# Mutating a minibinder against a Pseudomonas YafO family toxin

The target is a YafO family toxin from a Pseudomonas type II toxin-antitoxin system. Its binding site is mostly helical, combining exposed hydrophobic side chains with charged ones.

Target sequence: MPVQVEIHPDLRADIQSALANYPFTIDQLKADFAACMESGGLKIPSYMGCDQPYHEPAAARSGQLRHIHIALPPQTFKEKVCQAYRKCDKSLPHLDAALVYVQGELYEDRYMILAFFAPNAHDKAKVDAVMTRLGVLAKKFRDQN

Starting binder, 63 residues: NLFFLSEKTLKKFFIDPDDIKFIVNSVDDPELKKEKLSEFMENIEQYSPEGQKVIRELYDEVQ

Predicted starting complex, target first:
Amino acid sequence: MPVQVEIHPDLRADIQSALANYPFTIDQLKADFAACMESGGLKIPSYMGCDQPYHEPAAARSGQLRHIHIALPPQTFKEKVCQAYRKCDKSLPHLDAALVYVQGELYEDRYMILAFFAPNAHDKAKVDAVMTRLGVLAKKFRDQN
Amino acid sequence: NLFFLSEKTLKKFFIDPDDIKFIVNSVDDPELKKEKLSEFMENIEQYSPEGQKVIRELYDEVQ
């Protein structure tokens, strides 16, 4: 099933800045994310991993904010490991990243990328102000899709 | 802040009264909701007149 992926226009500059020191482009991330979602995780590049909801803060949970684990170079996820088990090693925070996104409510084939957390994605996800704002934006996307 | 949301981005999105309602209504625990509203009240001057009205109304509801 083909999917539509967009970048939130107010967050594009922040995402571009987060990508500046890594070998990922926005266009590559959009294309690989779309292929992953269209295939149910079967067409997944070695740098993309587990897909999980955020459970906190309350606004992130209520907004249905989600993330995909991203392995930063030189790390990759092993080809034989299915998406569900591809989790970043918390003991290696400098290689820990996440692609933050939301799926449409009525239109489940529509997605919006909201952030790229790198490095220390787990620590960045603990920042209440950032995550609350992203939860608000996710909710707005779902209200319109 | 090179790999994170800019302060401009964060501040832009906390001004909208509807965003304030969503944030508060997302909190299920009554004690945490009171705590969140107290935080809004402590910083009330940062919000628009309409945002301040929403914050005060929600604060009064939990008294």
């Amino acid at each position: 099933m083909p999917v539509q992926v967009e970048i939130h226009p107010d967050l594009r500059a922040d995402i571009q800045s987060a990508l500046a020191n890594y070998p990922f482009t926005i266009d590559q991330l959009k294309a690989d994310f779309a292929a992953c979602m269209e295939s149910g995780g079967l067409k997944i590049p070695s740098y993309m991993g587990c897909d999980q909801p955020y459970h906190e803060p309350a606004a992130a949970r209520s907004g249905q904010l989600r993330h995909i684990h991203i392995a930063l170079p030189p790390q990759t996820f092993k080809e034989k490991v299915c998406q569900a088990y591809r989790k970043c090693d918390k003991s290696l925070p400098h290689l820990d990243a996440a692609l933050v996104y939301v799926q449409g409510e009525l239109y489940e084939d529509r997605y919006m990328i909201l952030a790229f957390f790198a490095p220390n994605a787990h620590d960045k996800a603990k920042v209440d102000a950032v995550m609350t704002r992203l939860g608000v934006l996710a909710k707005k996307f779902r209200d319109q899709n | 802040n090179l790999f994170f949301l800019s302060e401009k981005t964060l501040k832009k999105f906390f001004i909208d009264p509807d965003d304030i309602k969503f944030i508060v209504n997302s909190v299920d625990d009554p004690e945490l909701k009171k705590e969140k509203l107290s935080e809004f009240m402590e910083n009330i001057e940062q919000y628009s007149p309409e945002g301040q009205k929403v914050i005060r109304e929600l604060y009064d509801e939990v008294q």

The site centres on the target's helical stretch from Asp128 to Lys140, with Asp10 and Asp14 to one side and Ala58 to Ser62 to the other. The binder covers it with its N-terminal loop, its first two helices and the loops that follow them, plus one salt bridge from helix 3. All structures and outcomes here come from computation, and none has been measured experimentally.

## L2F+L10A

L2F+L10A underperforms the starting design by a wide margin in silico. In the start, the binder's Leu2 has no steady contact, while Leu10 in helix 1 rests against the target's Arg133. The mutant cannot be placed reliably. Alanine may leave a gap beside the arginine, but the two mutations cannot be separated.

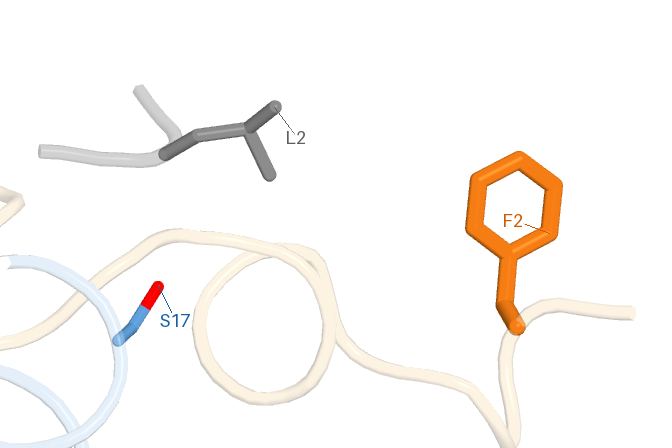
L2F near target Ser17, overlaid on the earlier pose, with the old side chain gray, the new one orange and target residues blue. Each close-up shows one of several predicted models, with close polar atoms joined by dashes; the description keeps to bonds found in a majority of the models.

## F13D+F14E

F13D+F14E brings a large predicted loss. The binder's Phe13, in the loop after helix 1, lies against target Asp10, Arg133 and Leu137, whereas Phe14 has no lasting contact. No dependable complex emerges. Replacing a packed ring with a carboxylate beside Asp10 is a plausible cause, though Glu14 may contribute.

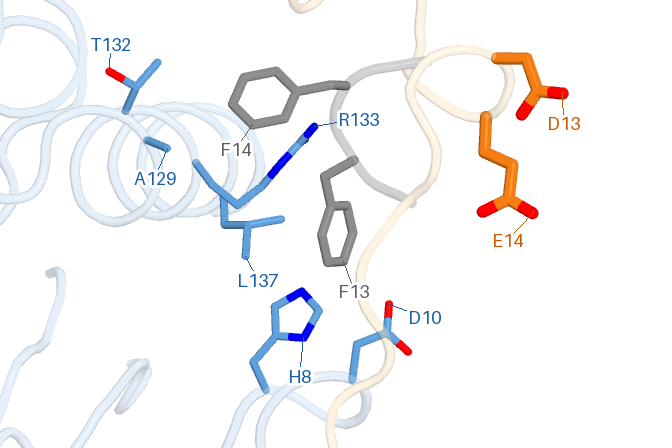
F13D+F14E overlaid on the earlier pose, near target His8, Asp10, Arg133 and Leu137.

## S26Y

With S26Y, predicted binding is sharply reduced. Ser26 in binder helix 2 sits against target Ala58, hydrogen bonds to Ser62 and makes a backbone hydrogen bond with Arg61. With tyrosine the binding mode is uncertain, probably because the ring cannot fit a space that suits a small hydroxyl side chain.

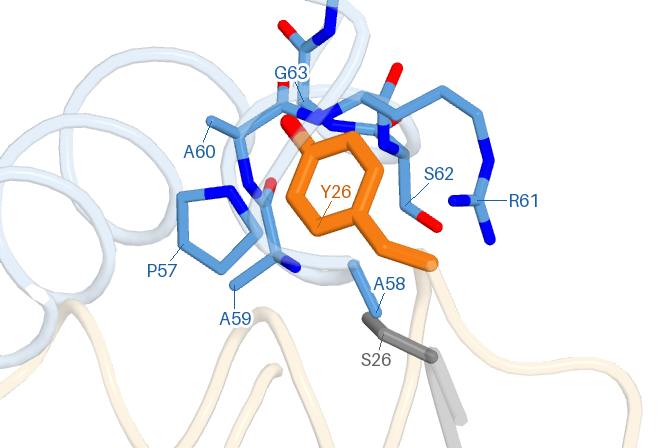
S26Y overlaid on the earlier pose, beside target Pro57 to Gln64.

## L2F+K36E

L2F+K36E ranks far worse than the start. Lys36 in binder helix 3 forms a salt bridge with target Asp128, and glutamate would turn that attraction into repulsion. However, the mutant has no reliable pose to inspect, and L2F, present in both this and the first design, could also be responsible.

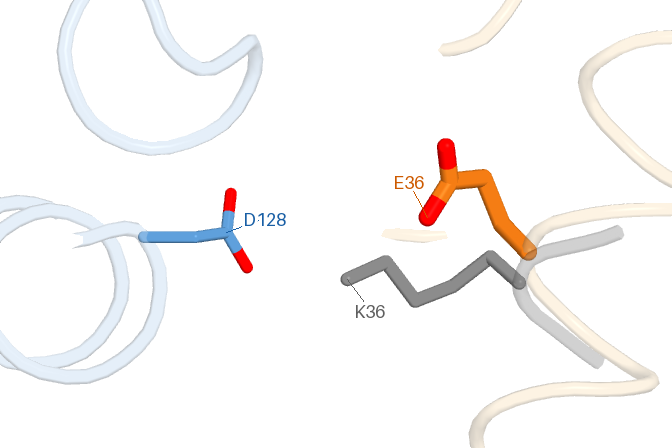
K36E overlaid on the earlier pose, opposite target Asp128.

## F13Y

F13Y is expected to hurt badly. It adds only a hydroxyl to the binder ring that meets target Asp10, Arg133 and Leu137, yet the complex no longer settles into a clear arrangement. The pocket seems closely matched to phenylalanine, with little tolerance for added length or polarity.

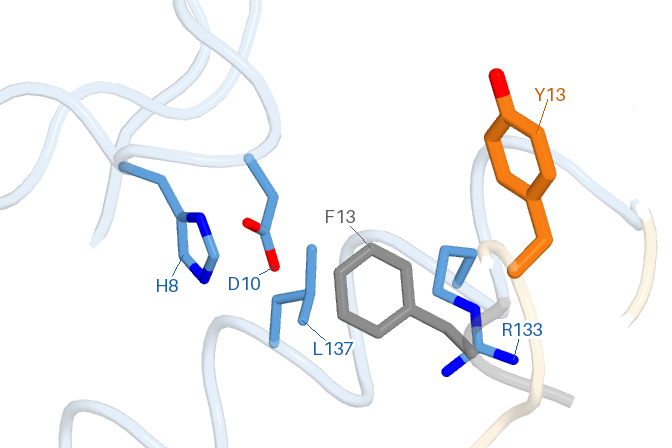
F13Y overlaid on the earlier pose, among target His8, Asp10, Arg133 and Leu137.

## K12F

K12F also produces a large predicted loss. The binder's Lys12, in helix 1, pairs with target Asp10 through a salt bridge that phenylalanine cannot make. The mutant's placement is uncertain, but a greasy ring is presumably a poor neighbour for that carboxylate.

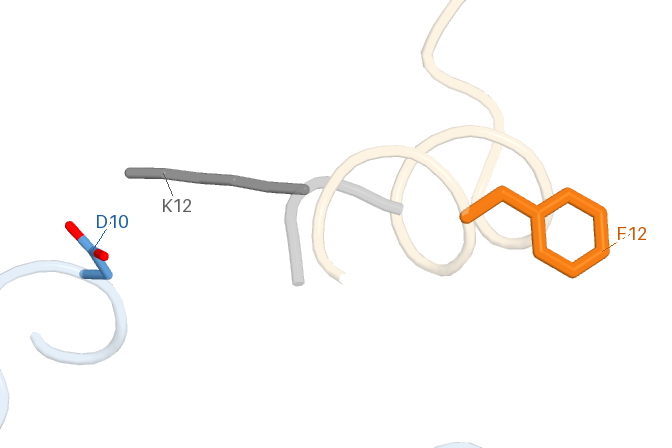
K12F overlaid on the earlier pose, next to target Asp10.

## I15Y

I15Y far outperforms the start in silico and becomes the best design so far. Ile15, in the loop before binder helix 2, only grazes target Arg133. Tyrosine lies against both Arg133 and Val136, and the binder's Lys12 also gains packing with target Asp10. The longer, flat side chain probably covers helix surface that isoleucine leaves open, and aromatic rings are good partners for arginine.

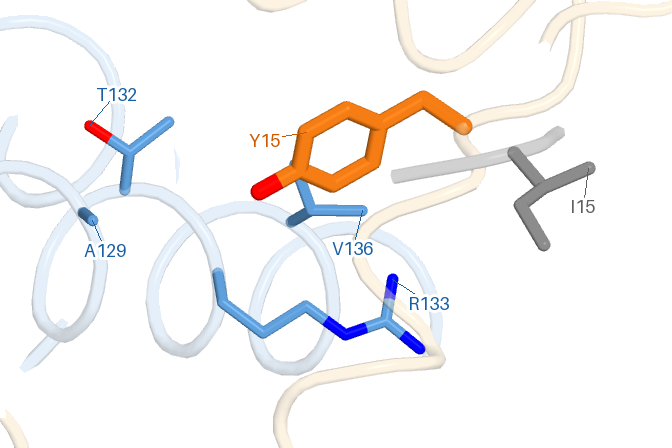
I15Y beside target Ala129, Thr132, Arg133 and Val136.

## L2N

Adding L2N to the I15Y design leaves predicted binding essentially unchanged. The binder's Leu2 brushes target Val127, and asparagine brushes Lys124 instead. Target Arg133 gains packing from binder Leu10 and loses it from Phe13. Position 2 appears peripheral, and the mutation is not kept.

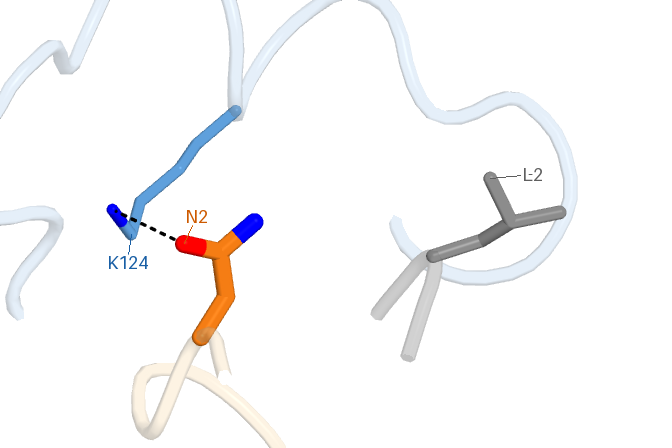
L2N near target Lys124, with the old binder overlaid on the new pose.

## Y15W

Y15W ranks worse than the best design so far. Tryptophan covers the same target residues, Arg133 and Val136, but binder Lys12 loses its packing with target Asp10. Those contacts hardly explain the drop. Tyrosine's narrower shape or its hydroxyl may suit the site better, and it stays.

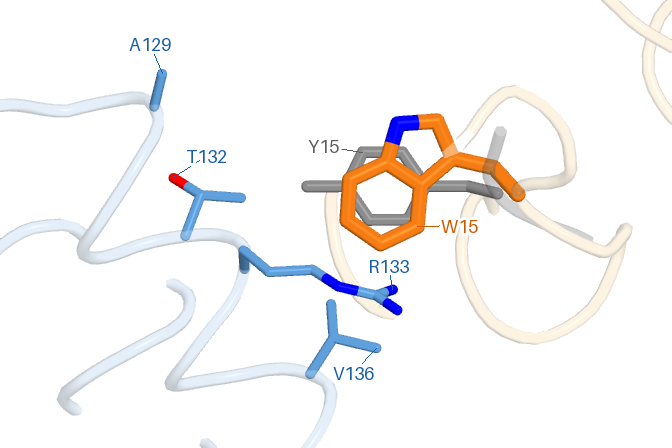
Y15W beside target Ala129, Thr132, Arg133 and Val136.

## F4G+L5I

F4G+L5I gives a predicted gain and joins I15Y in the best design so far. In the binder's N-terminal loop, Phe4 spreads over target Phe117, Lys124, Val127 and Val130, whereas glycine makes only glancing contact. Ile5 keeps leucine's contacts with target Leu11 and Val130 and trades Asp14 for Leu134.

Elsewhere, binder Asn1 gains a backbone hydrogen bond to target Lys124 and Leu10 picks up packing with Arg133, while Lys12 loses its packing with Asp10. Glycine may let the loop reseat, with isoleucine in a more hydrophobic setting, but neither mutation is tested alone.

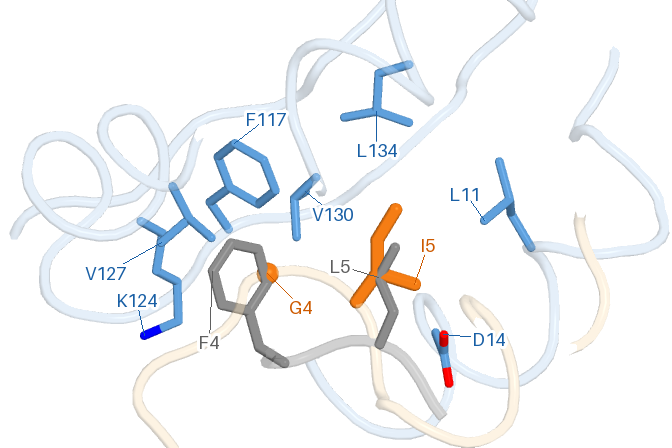
F4G+L5I among target Leu11, Asp14, Phe117, Lys124, Val127, Val130 and Leu134.

## F3Y

F3Y makes no appreciable difference in silico. Either ring at this binder loop position leans on target Val127, so the added hydroxyl probably finds neither a useful partner nor an obstacle. Phe3 is retained.

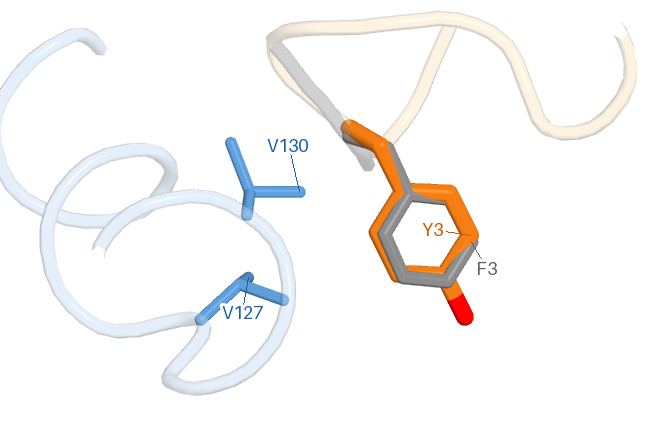
F3Y next to target Val127 and Val130.

## T9S+F13P

Predicted binding is reduced by T9S+F13P. Thr9 in binder helix 1 both hydrogen bonds to and sits against target Asp14, which serine scarcely reaches. Phe13 by now contacts target His8, Asp10, Leu11, Arg133 and Leu137, and proline keeps only Arg133.

Binder Phe3 gains contact with target Lys124, but the Asn1 hydrogen bond and the Leu10 packing on Arg133 disappear. Both mutations strip away contacts, so either could account for the loss.

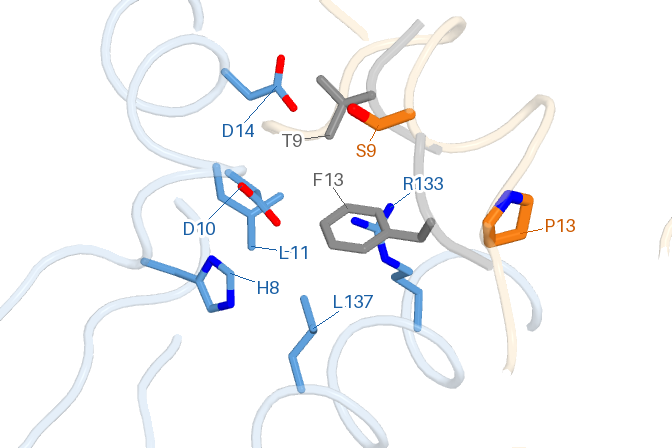
T9S+F13P near target His8, Asp10, Leu11, Asp14, Arg133 and Leu137.

## V27I

V27I ranks level with the best design so far and is not adopted. In the loop after binder helix 2, valine and isoleucine both just skim target Ala58. The extra carbon apparently buries little new surface.

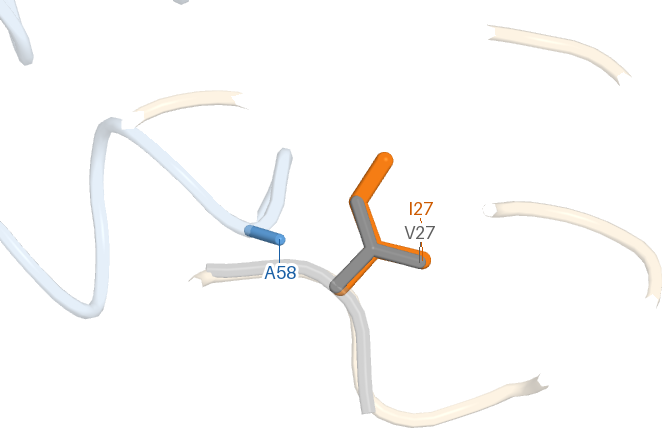
V27I near target Ala58.

## N1S+E45D

N1S+E45D yields neither a predicted gain nor a loss, and is left behind. The binder's first residue hydrogen bonds to target Lys124 through the backbone, which serine does just as asparagine does. Position 45, in helix 3, has no persistent target contact with either acid.

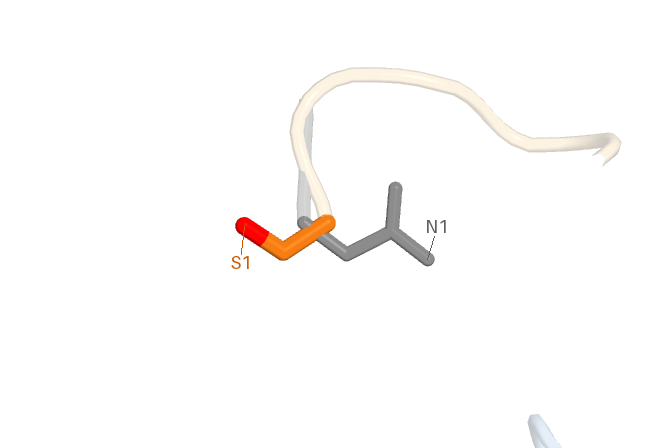
N1S, with no target residue close enough to be drawn.

## F13M+F22L

F13M+F22L underperforms heavily in silico. Binder Met13 keeps most of phenylalanine's partners, losing target His8 but adding a backbone hydrogen bond with Arg133. In helix 2, Phe22 spans target Ala59, Ser62, Val136 and Lys139, while leucine reaches only Lys139.

Binder Tyr15 also loses its hydrogen bond to the Arg133 backbone, and Ser26 loses those to Arg61 and Ser62. This pattern suggests that helix 2 is less well seated without its ring, although methionine may share the blame.

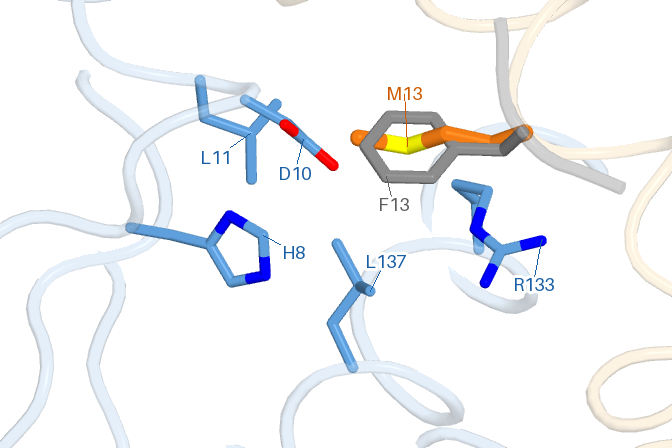
F13M among target His8, Asp10, Leu11, Arg133 and Leu137.

## L32K

With L32K, predicted binding stays about the same. Neither leucine nor lysine at this position in binder helix 3 engages the target consistently, so the new charge seems to have no partner there. Leu32 remains.

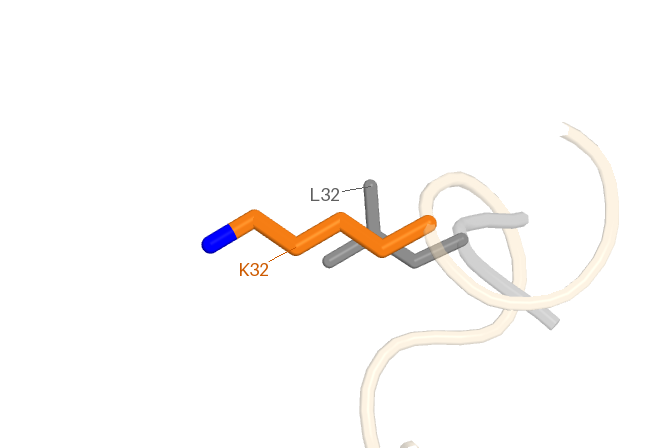
L32K, with no target residue near enough to be shown.

## I23L

I23L ranks far worse than the best design so far. Ile23 in binder helix 2 nestles against target Thr132 and Val136, and with leucine no trustworthy pose is found. The two side chains are equal in size and similarly hydrophobic, so the position of the branch probably matters for the fit.

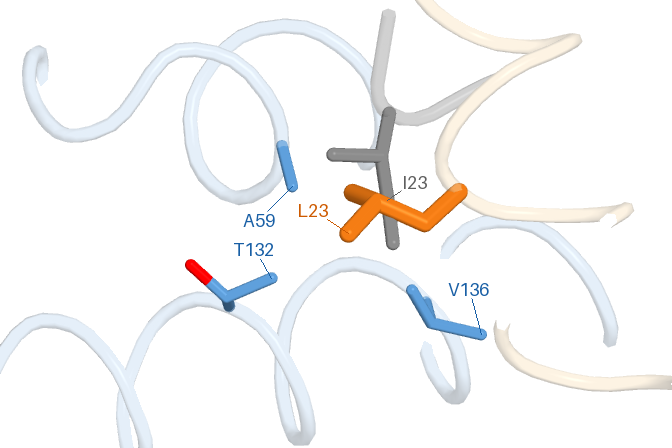
I23L near target Ala59, Thr132 and Val136.

## The final design: F4G+L5I+I15Y

The best design overall carries F4G+L5I+I15Y. It ranks far better than the start, and its interface is predicted with confidence.

Final sequence: NLFGISEKTLKKFFYDPDDIKFIVNSVDDPELKKEKLSEFMENIEQYSPEGQKVIRELYDEVQ

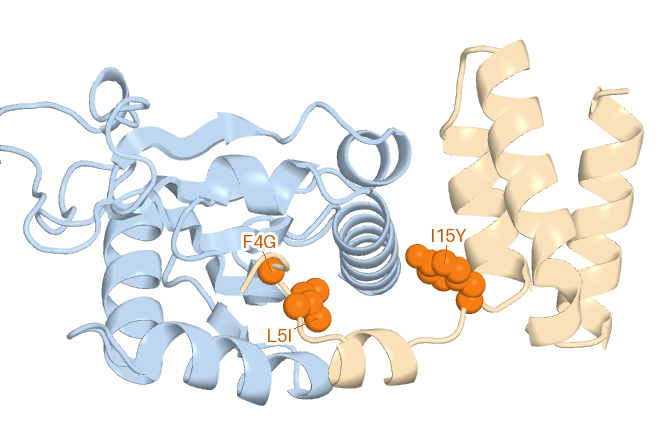
The whole final complex, with the target pale blue, the binder pale orange and the side chains that differ from the start as orange spheres.

## What this target wants from a binder

The predictions favor closely fitted hydrophobic side chains along the target helix bearing Arg133 and Val136. On the binder, that means phenylalanine at 13, tyrosine at 15 with its hydrogen bond to the Arg133 backbone, and isoleucine at 23. Leu10 and Phe22 extend this surface, though the evidence for them comes from paired mutations. In the N-terminal loop, Gly4 and Ile5 are favored together, with isoleucine against target Leu11, Val130 and Leu134.

Around this core, the models favor a small polar residue at binder position 26, facing target Arg61 and Ser62, and place Ser6 and Thr9 in hydrogen bonds with target Asp14. Charges are complementary: binder Asp16 and Asp19 meet Lys140, Asp28 meets Arg61, and Lys36 meets Asp128. Lysine is also preferred to phenylalanine at 12, although its salt bridge is not among the final contacts.

The changes to avoid are bulk at 26, tryptophan at 15, even conservative swaps such as F13Y and I23L, and probably acids facing the target's aspartates. Binder positions 1, 3, 27, 32 and 45 tolerate the substitutions tried, as position 2 tolerates asparagine, but none of these is expected to improve binding.